# Designing a nanobody against a CSD domain-containing protein

A loop phenylalanine stands out on the target, a CSD domain-containing protein. The starting nanobody (VHH) gathers framework, CDR1 and CDR3 side chains around its ring, while also reaching a nearby glutamine and a lysine-bearing loop.

Target sequence: MMEGTVKWFNIKKGYGFITGDDGEDYFVHYTAIKDQAFVHDNDRVSFDTAQTERGKQAQNVVPLGD

Starting nanobody: QVQLVESGGGLVQAGDSLRLSCAASGRTPDLGRMGWFRQAPGKERERVASILLEGDTKDYADSVKGRFTISRDNAKRTLYLQMNTLKPEDTAVYYCAAQAADGSEYWGQGTQVTVSS

The predicted pose of the binder on its target:
């Protein structure tokens, strides 16, 4: 589990990127966000990392409430 | 400015069905996503069902899969939630919500659903 900040999220397409506290960017699909909460640029989140053929992804994304 | 108004809530017995409606009125922004959320007393608000409007892609919380169905009628600008086989655990205030492409959130005022055993 890692913490990070939503870099940007495209609401119509349902995906975006999170900058992890490790300084790396992680792809996020809206189905990977707990309860599919509405997220905004600069929201703090926790997430699990995964490596895929298309790159680093965030899974089990949970907004941290502030 | 769009306004979302929920209707269809009420007091029912376990096993009953209800259909919630969410009417959108006013100037409609470029909406990206809509959904139904619920909040029971003393609990955090949770997602019940959602729909991406561009592709009509639907998703459900595990606790309601097979019992609830989200749908929409674009001509009437209305989102629906068909709730079948209701359980006491479904008791909550149900909110219709939308997020526009620019990030703006729109929330209805909520409708109470109470399921007695």

Residues are numbered sequentially along each chain, not by an antibody scheme, and the target's phenylalanine is F38. All structures and effects on binding are computed estimates, with no experimental test behind them. Each variant makes substitutions in the current lead, which at first is the starting nanobody.

## 1. A97->M

The binder's A97, in CDR3, rests against the target's F38. What happens with A97->M?

The variant is inferior by the score and is set aside. No reliable bound arrangement is predicted, so there are no new contacts to inspect. Methionine may need more room than the ring leaves.

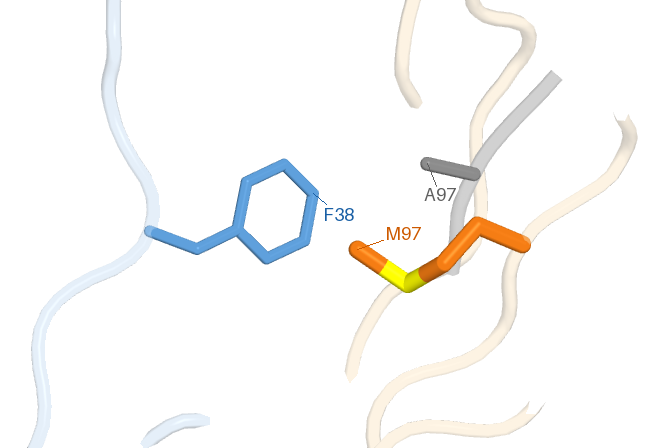
A97->M is shown beside the target's F38, with the old side chain gray, the new one orange and the target residue blue. Only one of the repeated predictions is pictured each time, with dashes for its possible hydrogen bonds; the text follows the consensus of the predictions, so the two can differ.

## 2. T57->I and A101->E

The binder's T57, in CDR2, grazes the target's Y30, and its A101, in CDR3, lies against the target's K12. How do T57->I and A101->E fare together?

They score about level with the current lead, and neither is kept. The isoleucine still only grazes the tyrosine. The glutamate forms a salt bridge with the target's K12, but the binder's D30 loses its own, so one charge pair may simply replace another.

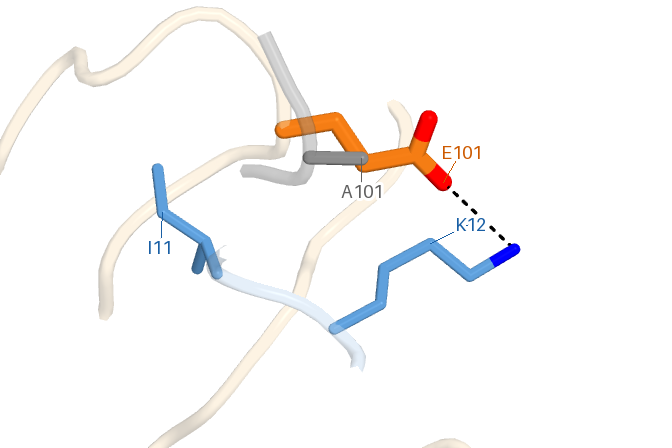
A101->E is shown with the target's I11 and K12.

## 3. A101->S

What does A101->S do by adding a hydroxyl to the side chain touching the target's K12?

The score is essentially unchanged, and alanine stays. Serine rests against the same lysine, suggesting that either small residue can supply this contact.

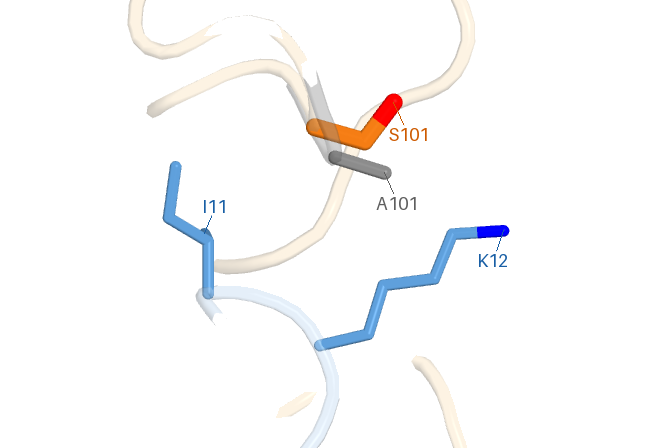
A101->S appears beside the target's I11 and K12.

## 4. E105->S

In CDR3, the binder's E105 touches the target's F38 and H40 and hydrogen-bonds to the histidine. What follows from E105->S?

The result is roughly a tie, so the current lead stands. Serine keeps only the phenylalanine contact. A backbone hydrogen bond to the histidine passes from the binder's G103 to its D102, while its E54 and A101 lose their links to the target's K13 and K12, respectively. The loop may adjust enough to compensate.

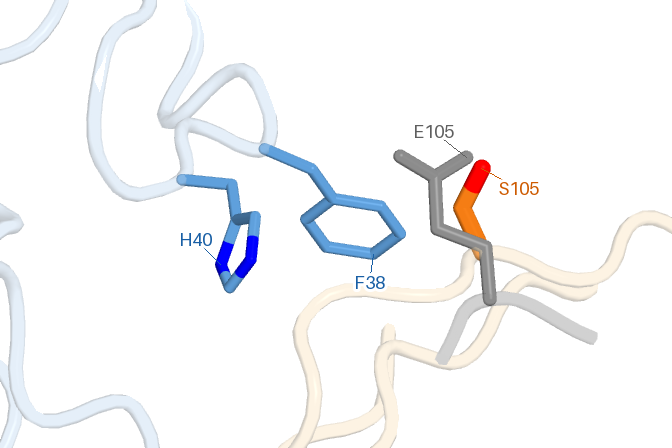
E105->S is drawn with the target's F38 and H40.

## 5. A101->E and G103->Q

The binder's A101 touches the target's K12, and its G103, also in CDR3, makes a backbone hydrogen bond to the target's H40. What comes of pairing A101->E with G103->Q?

This variant is superior by the score and becomes the current lead. Glutamine keeps the backbone bond, lies against the target's I11 and H40, and hydrogen-bonds to the target's F9 backbone and to both backbone and side chain of its D41. The glutamate again takes over the lysine salt bridge from the binder's D30. An amide can both donate and accept hydrogen bonds, which plausibly suits this polar patch, though neither substitution is tested alone.

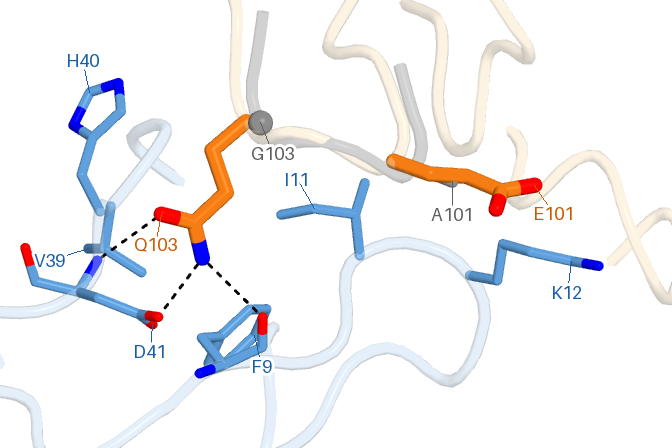
G103->Q and A101->E are shown among the target's F9, I11, K12, H40 and D41.

## 6. R33->H

The binder's R33, in CDR1, lies against the target's F38 and hydrogen-bonds to the backbone of the target's Q36. How does R33->H compare?

By the score it is inferior, and arginine stays. Histidine touches the target's Y30 and F38 but makes no backbone bond, probably because it lacks arginine's reach.

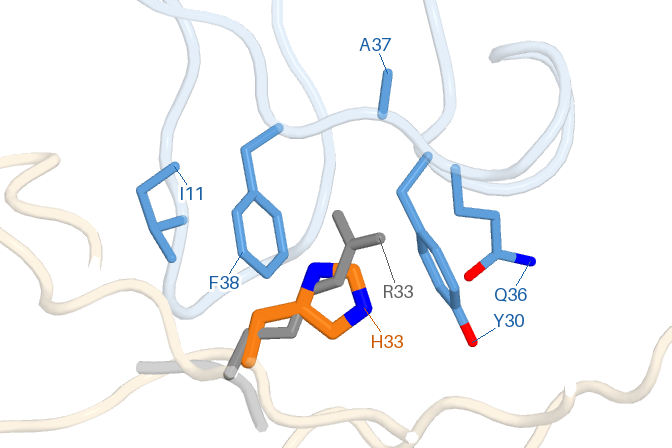
R33->H is shown with the target's Y30, Q36, A37 and F38.

## 7. G32->K

The binder's G32, in CDR1, only brushes the target's I11 and K12. What is the effect of G32->K?

The variant is far inferior by the score and is dropped. It has no dependable modelled pose. A long, positive side chain may crowd this spot or repel the target's lysines, and the binder's loop may also need glycine's flexibility.

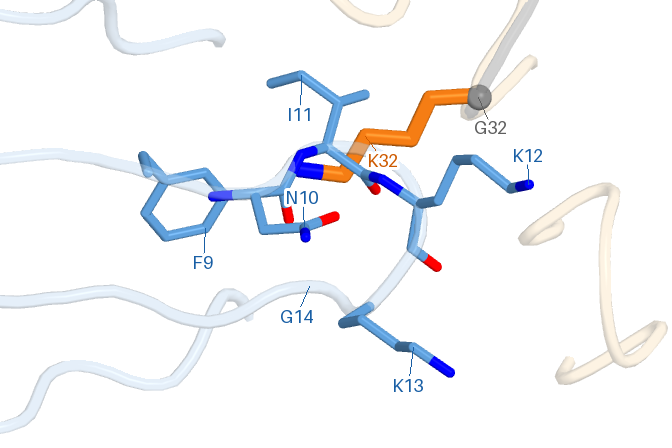
G32->K is laid onto the earlier design's pose, near the target's I11, K12 and K13.

## 8. S50->I and L52->N

In CDR2, the binder's S50 hydrogen-bonds to the target's Q36, while its L52 sits against the target's G14 and Y30. Where do S50->I and L52->N leave the design?

They leave it far inferior by the score, and both are discarded. No credible complex emerges. Isoleucine removes a hydrogen-bonding hydroxyl and asparagine puts a polar group at a nonpolar contact, so either could be responsible.

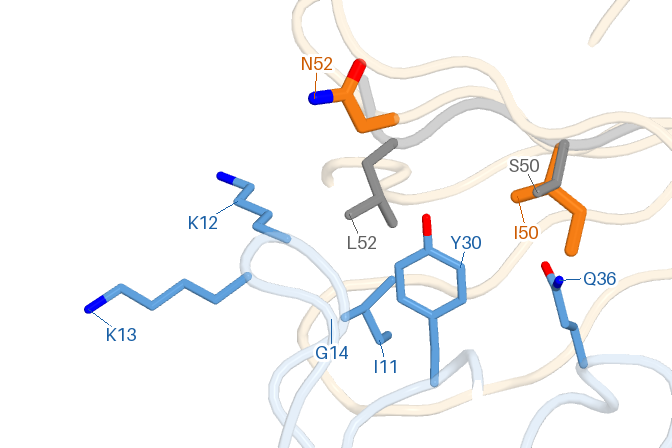
S50->I and L52->N appear with the target's G14, Y30 and Q36.

## 9. E54->D and Q103->R

The binder's E54, in CDR2, touches the target's K12 and forms a salt bridge with its K13. The binder's Q103 engages the target's F9, I11, H40 and D41. What do E54->D and Q103->R bring?

The pair proves far inferior by the score and is not kept. Aspartate makes no lasting target contact, perhaps being too short. Arginine keeps the histidine contacts and forms a salt bridge with the target's D41, but gives up the isoleucine contact and the bonds to the target's backbone. Elsewhere the binder's R33 and S50 gain contacts, while its F37, R47 and E105 lose some. Matching charges seems insufficient without the fit, although the two effects cannot be separated.

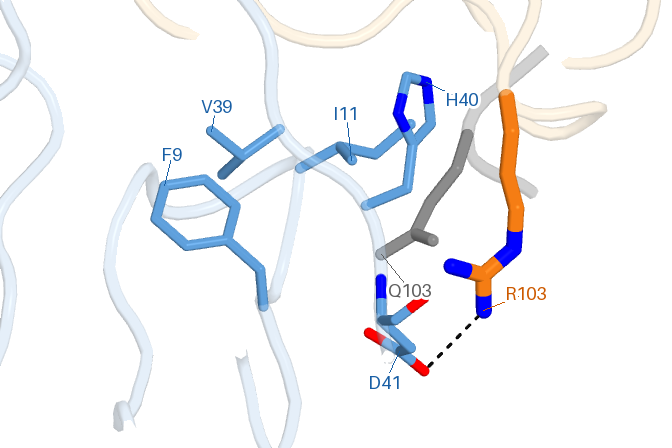
Q103->R is drawn with the target's F9, I11, V39, H40 and D41.

## 10. E54->T and A97->Y

With the binder's E54 meeting the target's K12 and K13, and its A97 against the target's F38, how do E54->T and A97->Y turn out?

By the score, the variant is far inferior, and the current lead holds. Its placement on the target is uncertain. Threonine cannot form a salt bridge, and tyrosine may crowd the phenylalanine, so both could contribute.

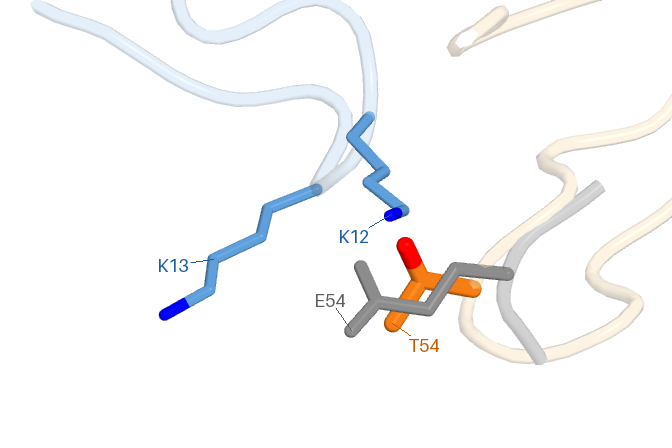
E54->T is shown with the target's K12 and K13.

## 11. T57->L and A97->I

The binder's T57 skims the target's Y30, and its A97 meets the target's F38. What happens when T57->L and A97->I make both more hydrophobic?

The outcome is far inferior by the score, so neither carries forward. No trustworthy pose is predicted. The leucine's share is unknown, but every variant enlarging the binder's A97 has now lost its pose, which suggests a tight space beside the ring.

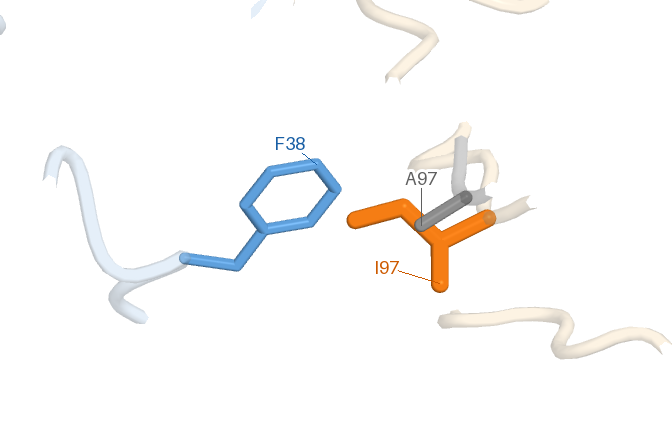
A97->I appears next to the target's F38.

## 12. L52->N

What does L52->N do alone, replacing the leucine that lies against the target's G14 and Y30?

It is far inferior by the score, and leucine stays. The complex again cannot be modelled with confidence, even with the binder's S50 intact. This substitution is therefore enough for a large loss, probably because a polar amide covers the tyrosine ring poorly.

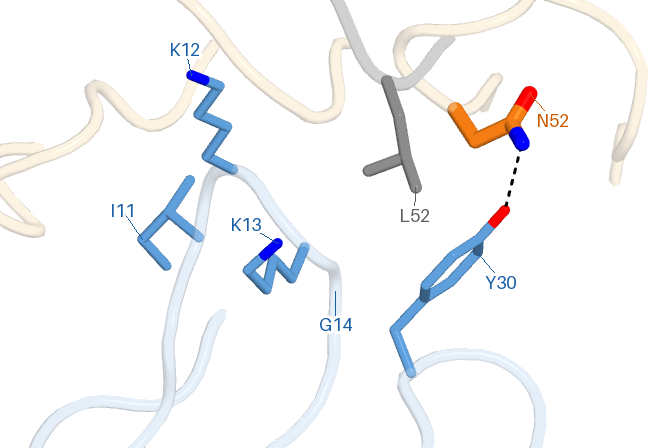
L52->N is drawn with the target's K13, G14 and Y30.

## 13. L31->I and T57->I

The binder's L31, in CDR1, has no persistent target contact, and its T57 just reaches the target's Y30. How does a variant with L31->I and T57->I rank?

It is superior by the score, and both substitutions enter the current lead. Neither isoleucine touches the target more than its predecessor. The binder's R33 gains contact with the target's I11, while its E101 loses the salt bridge and its E105 stops packing against the target's H40. These contacts do not explain the gain.

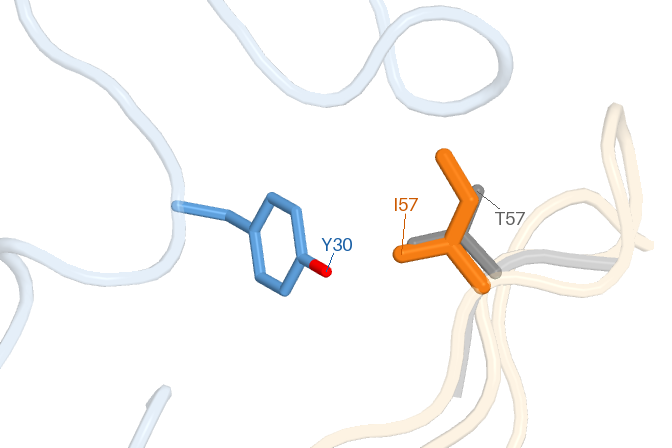
T57->I is shown beside the target's Y30.

## 14. D59->Y and E101->S

The binder's D59, in CDR2, hydrogen-bonds to the target's Q36, and its E101 leans on the target's K12. What results from D59->Y with E101->S?

This combination is far inferior by the score and is left behind. Tyrosine touches the glutamine without hydrogen-bonding, and the binder's S50 loses its bond to it too. The new serine keeps the lysine contact, and among other shifts the binder's D30 regains its salt bridge. Since serine at binder position 101 was tolerated earlier, the lost glutamine bonds are a plausible cause, though not an isolated one.

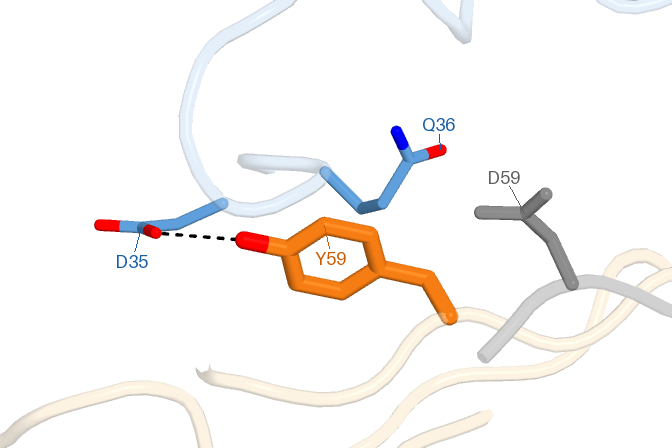
D59->Y appears with the target's D35 and Q36.

## 15. D59->T

How does the design respond when D59->T replaces the aspartate that hydrogen-bonds to the target's Q36?

The variant is superior by the score and takes over as the current lead. Threonine keeps a hydrogen bond and also nestles against the glutamine, which the binder's R33 now packs against as well. A compact side chain with both a hydroxyl and a methyl group seems to allow a closer fit.

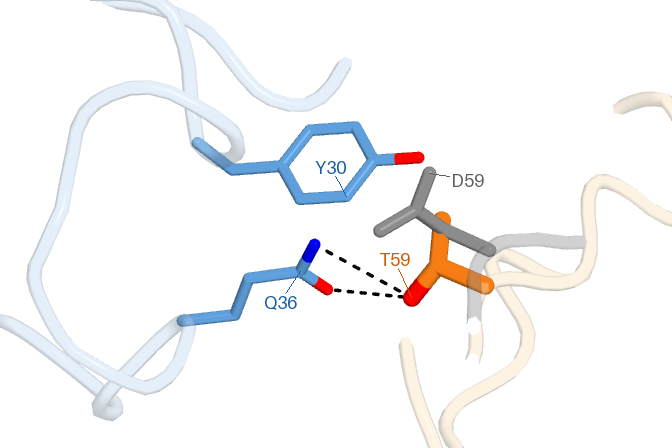
D59->T is drawn with the target's Y30 and Q36.

## 16. A100->K and E101->W

In CDR3, the binder's A100 lightly touches the target's I11, and its E101 rests on the target's K12. What do A100->K and E101->W change?

They make the design far inferior by the score, and neither is retained. No convincing bound pose is found. Added bulk may obstruct the approach, and the shift toward positive charge may be unwelcome beside the target's lysines.

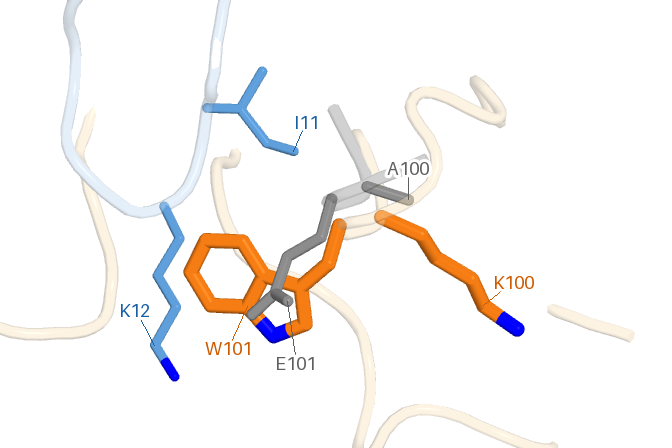
A100->K and E101->W are shown with the target's I11 and K12.

## What does this target want from a binder?

The best design is variant 15, which carries L31->I, T57->I, D59->T, A101->E and G103->Q. It is far superior to the start by the score, and its interface is predicted with confidence.

Final nanobody: QVQLVESGGGLVQAGDSLRLSCAASGRTPDIGRMGWFRQAPGKERERVASILLEGDIKTYADSVKGRFTISRDNAKRTLYLQMNTLKPEDTAVYYCAAQAEDQSEYWGQGTQVTVSS

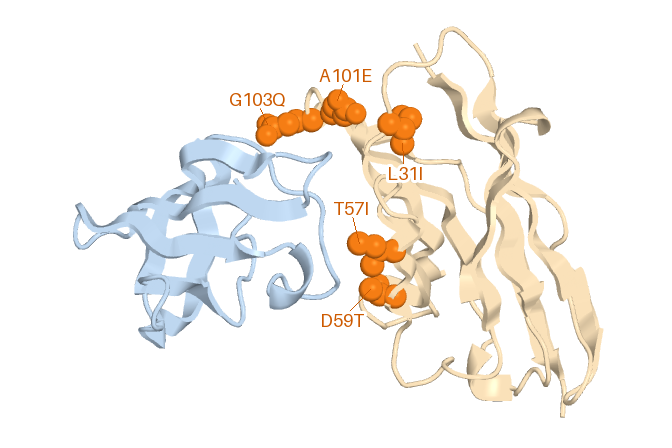
The final complex shows the target in pale blue and the binder in pale orange, with side chains that differ from the start as orange spheres.

The predictions favor enclosing the target's F38 with the binder's R33, F37, A97, Q99, E105 and W107. Within that group, position 97 appears to need a small residue, position 33 prefers arginine to histidine, and position 105 tolerates serine.

They also favor compact hydrogen-bonding partners for the target's Q36, namely the binder's S50 and T59, and a nonpolar leucine at binder position 52 against the target's Y30. Glutamine at binder position 103 reaches the target's backbone at F9 and D41. Glutamate at binder position 54 pairs with the target's K12 and K13, and the framework's E44 pairs with the target's K34.

The predictions argue against enlarging the binder's A97, putting asparagine at its position 52 or placing lysine at its position 32. On the less direct evidence of paired substitutions, they also discourage shortening the binder's E54, tyrosine at its position 59, arginine at its position 103, and bulky or positive residues at its positions 100 and 101.